# Fitting a minibinder to a charged sheet on a WGR domain

A binder at this site had to cover a chemically mixed surface, with arginines, aromatic rings and the exposed edge of a β-sheet lying close together. Polar groups on such a surface give up water when covered, so charge, shape and hydrogen bonding all had to be reconciled. The target was a WGR domain-containing protein from Thiotrichaceae, possibly just one domain of it, and the binder was a 76-residue miniprotein.

Target sequence: MIKIWINKKTRRHYTAHFQEDLLGDLILVQSWGSLDSGVGRIQKRLMQNKREGFLAVEAISRTRKKHKYTLINKEAKSGQ

Starting binder: SDALATKLQKLMYLAARFVKEGIDPEGAAKALAIIKEGYKEVDDEDDRDEFAEFIKQREAGNKLYIKQSVILNPNQ

A model of the two together, with the target as the first chain:
Amino acid sequence: MIKIWINKKTRRHYTAHFQEDLLGDLILVQSWGSLDSGVGRIQKRLMQNKREGFLAVEAISRTRKKHKYTLINKEAKSGQ
Amino acid sequence: SDALATKLQKLMYLAARFVKEGIDPEGAAKALAIIKEGYKEVDDEDDRDEFAEFIKQREAGNKLYIKQSVILNPNQ
Repeated sequence: MIKIWINKKTRRHYTAHFQEDLLGDLILVQSWGSLDSGVGRIQKRLMQNKREGFLAVEAISRTRKKHKYTLINKEAKSGQ
Repeated sequence: SDALATKLQKLMYLAARFVKEGIDPEGAAKALAIIKEGYKEVDDEDDRDEFAEFIKQREAGNKLYIKQSVILNPNQ
């Protein structure tokens, strides 16, 4: 799963996806910043389980909608 | 500002690490208090959102930890 949001007015991006390490730990990887300057942040959070990861992504989705981001893919699709 | 967001991000990382390792619970609590007091003054709304989520998780008693934080700045 990967989710990518874009805010076209502010020209910002936000991404969220999961990684699983060799120990089976579920990692939520978040990245956000400016499309124009490249300034931004990457953050990796350790999730206790898949349910917590799902809830975290739902919370991210609500916040992105509140800030007028548009989801541009549900999977790792190419953009236009 | 970027400087404030960077300072708070470092505190967030240290607070999460201290709780995970059990090495300075008072320091972790002080770091959380500093983040709570200052995060609304951060200019970047996405940074503010992430600090707010960290605060929410910690106050709910969740032990989710930050494994890595990286700052991207093309002028480094």

All structures and binding outcomes here were estimated by computation, and none was measured. Each trial started from the best design so far and was compared with it.

## Around target Trp32 and Arg41

Trial 1 was p.Glu50Lys, in binder helix 3, where the glutamate had hydrogen-bonded to target Tyr14 and Gln30 and rested against Trp32. The swap was predicted to destabilize the complex severely and was dropped. No reliable binding arrangement emerged, probably because a positive charge was unwelcome on a face rich in arginine.

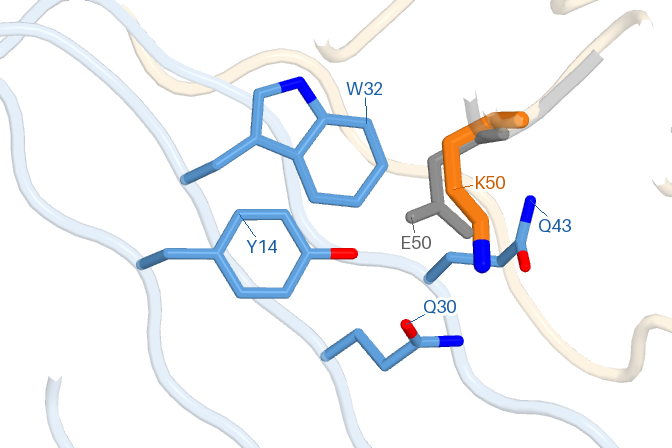
Binder swap p.Glu50Lys, with the old side chain in gray, the new one in orange, and target Tyr14, Gln30, Trp32 and Gln43 in blue. Each close-up shows one of several predicted models, with close polar atoms joined by dashes; some don't hold up in repeat predictions, and the text doesn't count them.

Trial 2, p.Thr6Asp, replaced a helix 1 threonine that only grazed target Arg41. The variant was expected to bind more strongly and became the best design so far. The aspartate formed a salt bridge with Arg41, and this pairing of opposite charges likely explained the gain.

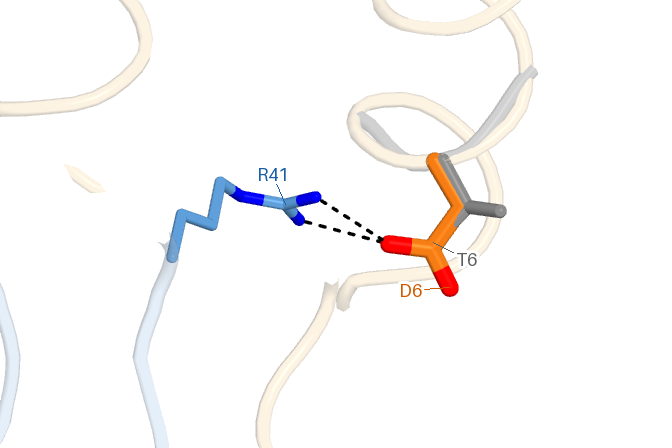
Binder swap p.Thr6Asp beside target Arg41.

Trial 3 combined p.Asp6Glu + p.Gln9Arg. Binder Asp6 held the new salt bridge, while its helix neighbor Gln9 lay along target Arg41 and hydrogen-bonded to it. With these swaps, the binder appeared in the model to bind far less tightly, and neither was kept. It could not be placed with confidence. The added arginine may have repelled Arg41, or the longer acid may have fitted poorly, but the effects could not be separated.

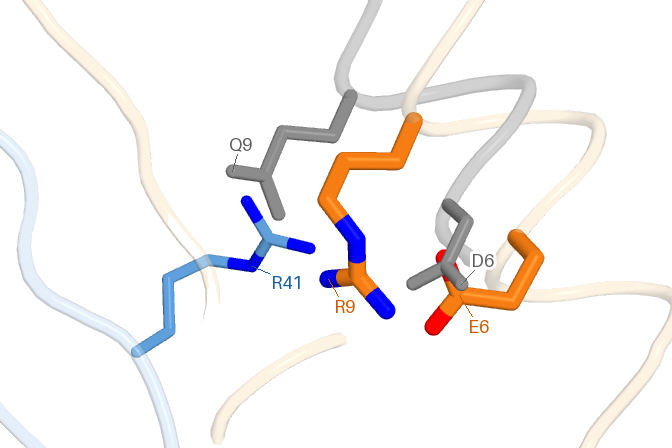
Binder swaps p.Asp6Glu + p.Gln9Arg near target Arg41.

## The body of the binder's helices

Trial 4, p.Lys40Pro, changed a helix 2 residue with no lasting target contact. The predicted outcome was a much less stable complex, so lysine stayed. No dependable pose was found. Proline lacks the backbone NH that a helix uses for hydrogen bonding, and it may have distorted the scaffold supporting the interface.

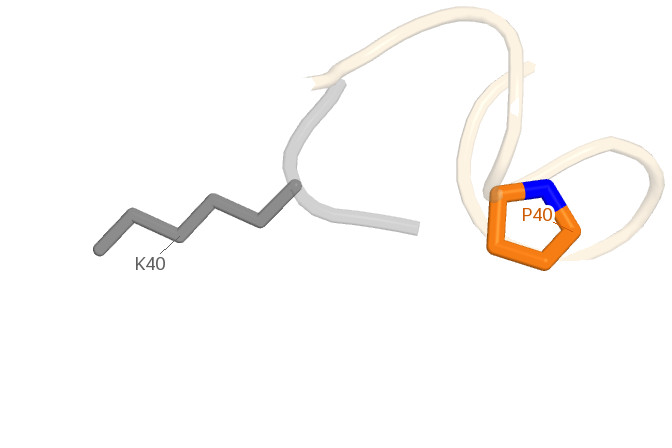
Binder swap p.Lys40Pro, overlaid on the earlier design's pose, with no target residue close enough to draw.

Trial 5 was p.Arg58Tyr, at a helix 3 position that also stood clear of the target. Weaker binding was predicted, and the swap was discarded. The tyrosine made no steady contact either, although binder Asp49 now packed against target His67. The contacts did not explain the decline.

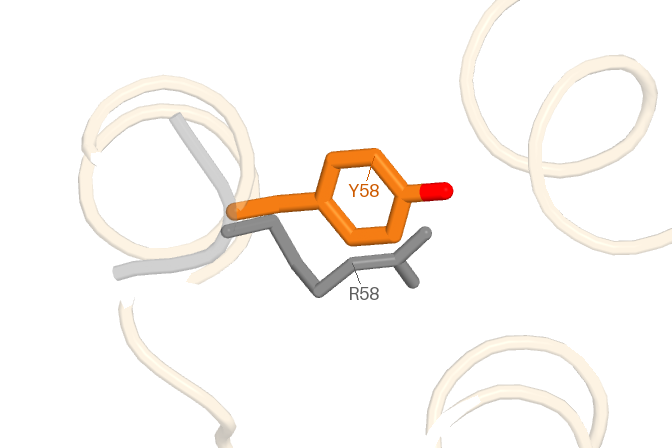
Binder swap p.Arg58Tyr, with no target residue within drawing range.

## The binder's strand and the loop before it

The binder's strand paired with the edge of the target's sheet through backbone hydrogen bonds. Trial 6, p.Ser69Met, altered a strand residue that just brushed target Ile42. The modelled binder appeared to hold on about as tightly as before, and serine was retained. Methionine settled against target Gln43 and binder Asp49 against target His67, but binder Ile66 lost its contact with Gln43. One contact seemed largely to have been traded for another.

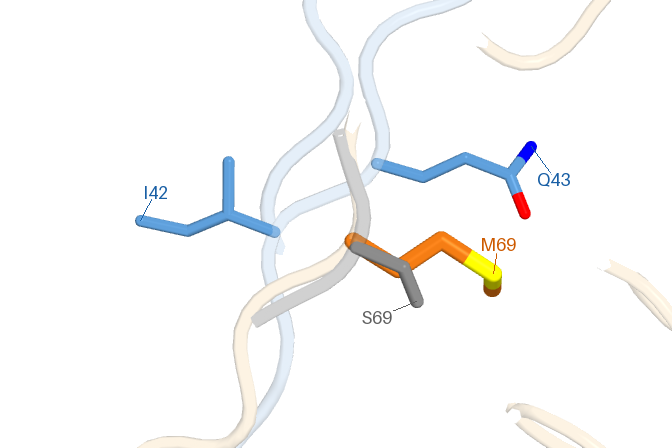
Binder swap p.Ser69Met beside target Ile42 and Gln43.

Trial 7, p.Tyr65Lys, concerned the preceding loop, where the tyrosine packed against target Leu46 and shared a backbone hydrogen bond with it. The swap was computed to destabilize the complex greatly and was rejected. The binder had no convincing placement. Lysine could in principle make the same backbone bond, which suggested that the ring's packing mattered, or that extra positive charge was costly.

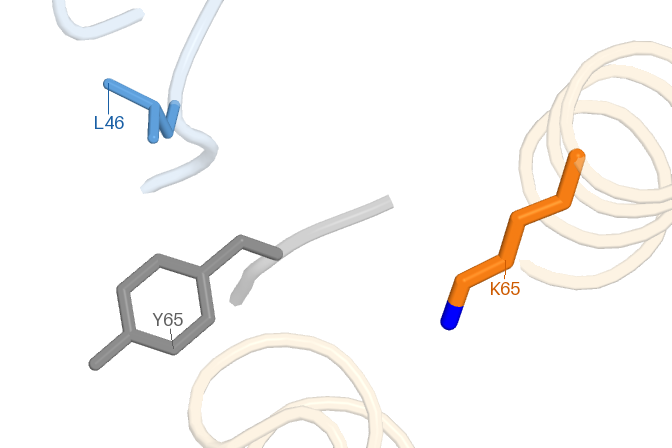
Binder swap p.Tyr65Lys, overlaid on the earlier design's pose, near target Leu46.

## Where helices 1 and 3 met the target

Trial 8, p.Asp6Phe, put an aromatic ring in place of the acid paired with target Arg41. The variant was expected to bind much more weakly and was set aside. Phenylalanine found no stable contact, and new packing between binder Leu64 and target Arg45 evidently did not compensate. Rings can stack on arginine, but this position seemed better served by a charge.

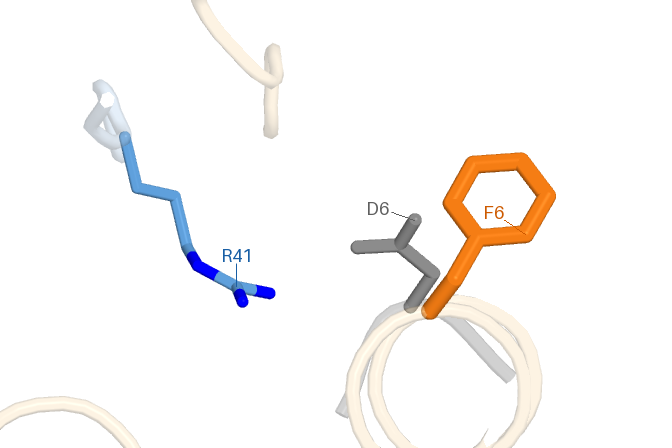
Binder swap p.Asp6Phe near target Arg41.

Trial 9 joined p.Ile34Glu + p.Glu50Met. Binder Ile34, in helix 2, had no regular target contact, whereas Glu50 hydrogen-bonded to target Tyr14 and Gln30 and packed against Tyr14 and Trp32. With this pair, the binder was predicted to bind far more tightly, making it the best design so far.

Binder Glu34 stayed off the target, while Met50 lay against target Trp32 and Gln43. Binder Asp46 gained packing with target Tyr14 and Tyr69, and binder Leu64 with target Arg45, though binder Ile66 lost touch with target Gln43. A flexible, nonpolar side chain may have suited the tryptophan while avoiding the cost of burying a charge. Glu50's hydrogen bonds were apparently dispensable, which fitted the idea that charge had been the trouble with lysine. Still, neither swap was tried alone, so the credit belonged to the pair.

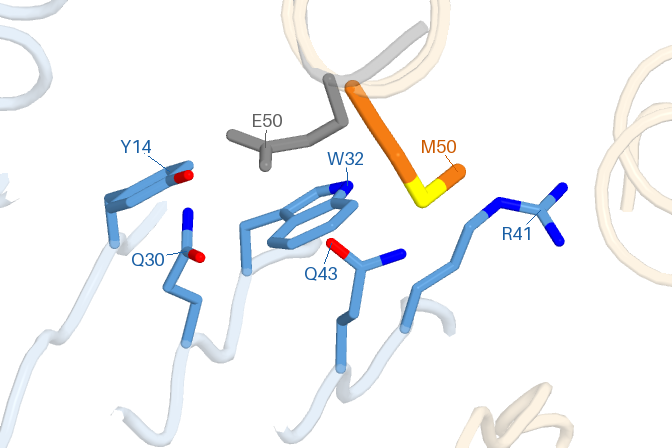
Binder swap p.Glu50Met among target Tyr14, Gln30, Trp32, Arg41 and Gln43.

Trial 10, p.Asp49Gln, removed a helix 3 acid that formed a salt bridge with target Arg64, hydrogen-bonded to His67 and touched Thr63. The calculation gave a much less stable complex, so aspartate remained. Glutamine kept only the Thr63 contact, and binder Asp46 stopped packing against target Tyr69. A longer, neutral amide apparently could not replace the carboxylate.

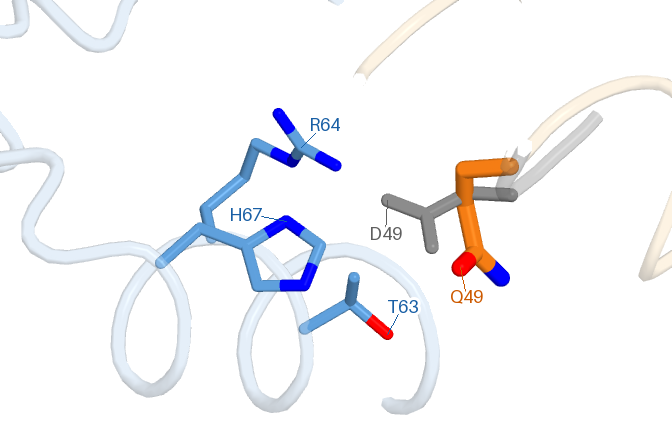
Binder swap p.Asp49Gln facing target Thr63, Arg64 and His67.

Trial 11, p.Phe51Leu, changed a helix 3 residue that made no sustained contact with the target. Stronger binding was predicted, and this variant became the best design so far. Leucine did not engage the target either. It may have improved the binder's internal packing, but the contacts offered no explanation.

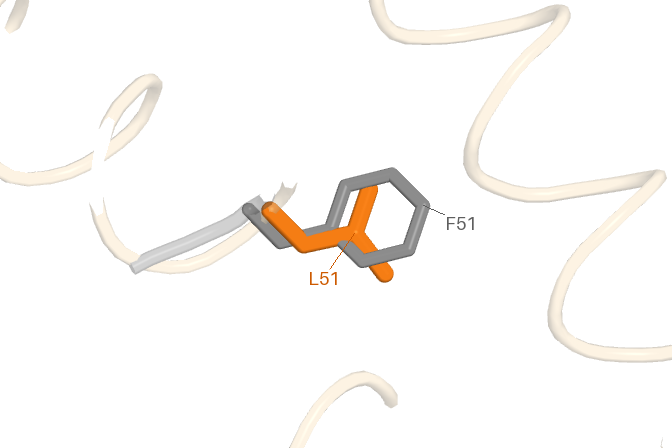
Binder swap p.Phe51Leu, with no target residue near enough to show.

Trial 12 was p.Asp6Asn + p.Met12Leu, both in helix 1. The aspartate had been paired with target Arg41, and the methionine only skimmed target Gln43. The binder appeared far less tightly bound in the prediction, and both swaps were dropped. Asn6 made a hydrogen bond to Arg41 in place of the salt bridge, and Leu12 still only skimmed Gln43. Binder Gln9 lost its hydrogen bond to Arg41, and binder Val70 its packing on target Ile42. Losing the charge was a plausible cause, although leucine could have contributed.

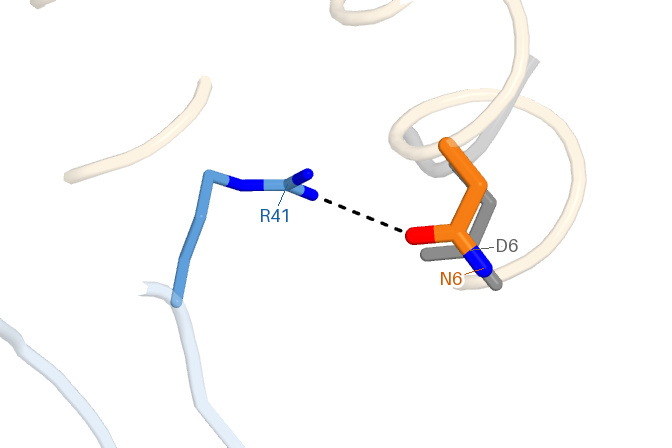
Binder swap p.Asp6Asn beside target Arg41.

Trial 13, p.Asp47His, replaced a helix 3 acid that hydrogen-bonded to target Trp32 and both packed and formed a salt bridge with Arg41. The swap was predicted to destabilize the complex sharply and was not kept. Histidine touched both residues but made neither polar bond. Binder Lys67 gained a salt bridge with target Asp25 and binder Ser69 a hydrogen bond with target Gln43, while binder Val70 lost its packing on target Ile42. The gains elsewhere seemingly counted for less than a well-placed carboxylate.

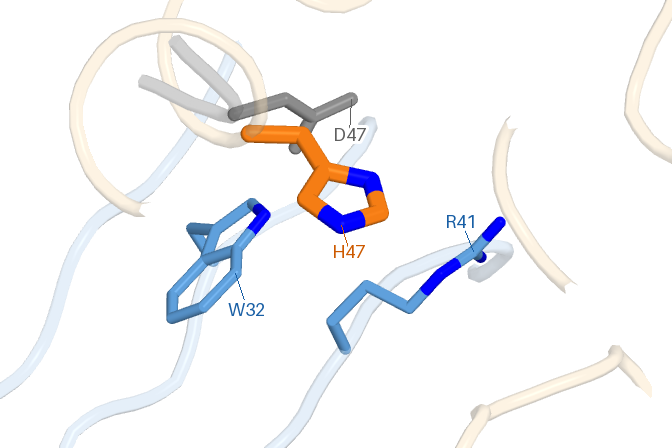
Binder swap p.Asp47His against target Trp32 and Arg41.

## The target's helix and sheet edge

Trial 14 combined p.Glu45His + p.Val70Trp. Binder Glu45 had leaned on target His67 and hydrogen-bonded to it, while binder Val70 paired its backbone with target Ile42 and packed against it. Much weaker binding was expected, and the pair was rejected. No trustworthy pose resulted. Tryptophan might have crowded the paired strands, or the acid might have been missed, and the trial could not distinguish these.

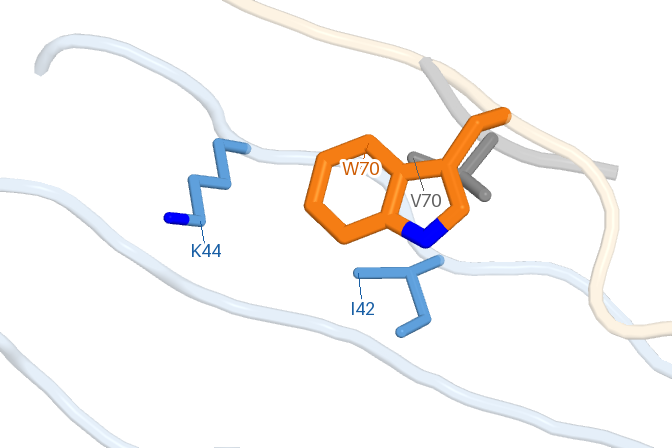
Binder swap p.Val70Trp near target Ile42 and Lys44.

Trial 15, p.Asp46Lys, reversed a charge in helix 3. The aspartate formed salt bridges with target Arg12 and Arg64, hydrogen-bonded to Tyr69, and nestled against Tyr14, Trp32 and Tyr69. With lysine, the modelled binder appeared to bind far less tightly, so the swap was abandoned. The complex could not be confidently modelled, presumably because a long, positive side chain was repelled by the arginines that had held the acid.

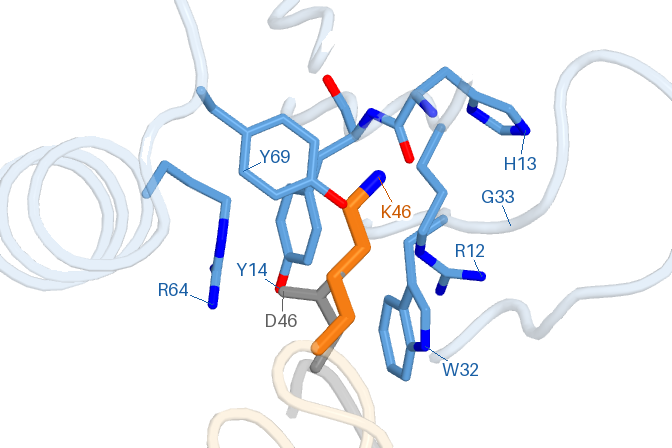
Binder swap p.Asp46Lys, overlaid on the earlier design's pose, near target Arg12, Tyr14, Trp32, Arg64 and Tyr69.

Trial 16 revisited p.Asp49Gln, now in the design carrying Leu51, where the aspartate still bonded to target Arg64 and His67. A large destabilization was again predicted, and aspartate stayed. Glutamine touched only target Thr63. Binder Asp46 lost packing with target Tyr14 and Tyr69, as did binder Val70 with target Ile42, suggesting that Asp49 also helped seat the binder.

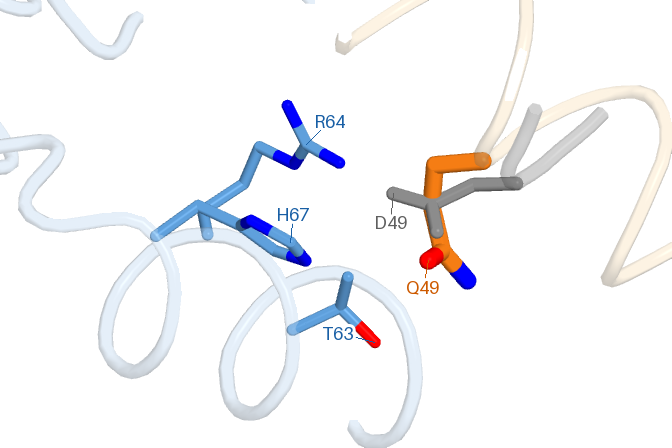
Binder swap p.Asp49Gln near target Thr63, Arg64 and His67.

Trial 17, p.Ile71Thr, changed a strand residue in glancing contact with target Gly40 and Arg41. The variant was expected to bind more weakly and was not adopted. Threonine hydrogen-bonded to Arg41, but binder Val70 no longer packed on target Ile42, nor binder Leu72 on target Gly40. The new bond probably failed to offset a looser fit along the strand.

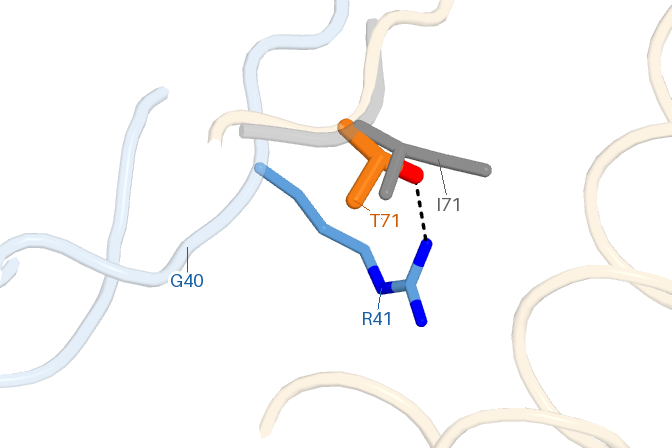
Binder swap p.Ile71Thr beside target Gly40 and Arg41.

## What the target asked of a binder

The best design overall carried p.Thr6Asp + p.Ile34Glu + p.Glu50Met + p.Phe51Leu. It was predicted to bind far better than the starting binder, with a confidently modelled interface.

Final binder: SDALADKLQKLMYLAARFVKEGIDPEGAAKALAEIKEGYKEVDDEDDRDMLAEFIKQREAGNKLYIKQSVILNPNQ

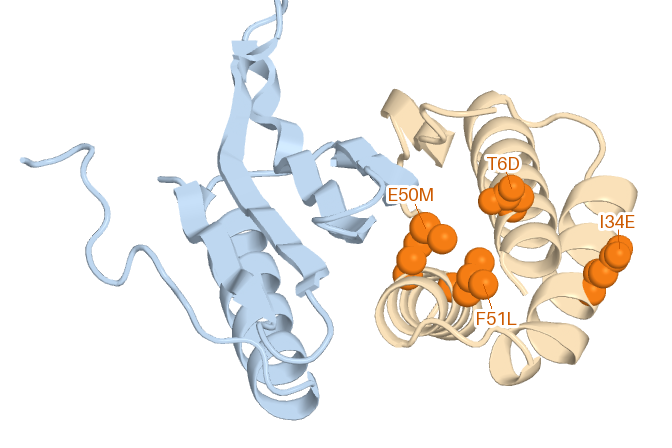
The whole final complex, with the target in pale blue, the binder in pale orange, and side chains that differ from the start as orange spheres.

The predictions favored short acids facing the target's arginines: binder Asp6 and Asp47 at Arg41, Asp46 between Arg12 and Arg64, and Asp49 at Arg64 and His67. Beside target Trp32 they favored a nonpolar Met50 in the binder, with the caveat that it arrived together with Glu34.

The favored design also kept its backbone pairing along the target's sheet from Gly40 to Leu46, supported by aromatic or nonpolar side chains at binder Tyr65, Val70, Ile71 and Leu72. Positive charge had a place where it met an acid, as binder Lys67 did with target Asp21.

The predictions argued against lysine at binder positions 46, 50 and 65, neutral replacements for the arginine-facing aspartates, proline within helix 2, and trading strand packing for an isolated hydrogen bond. Positions away from the target also deserved care, since they favored leucine over phenylalanine at binder position 51 and arginine over tyrosine at 58.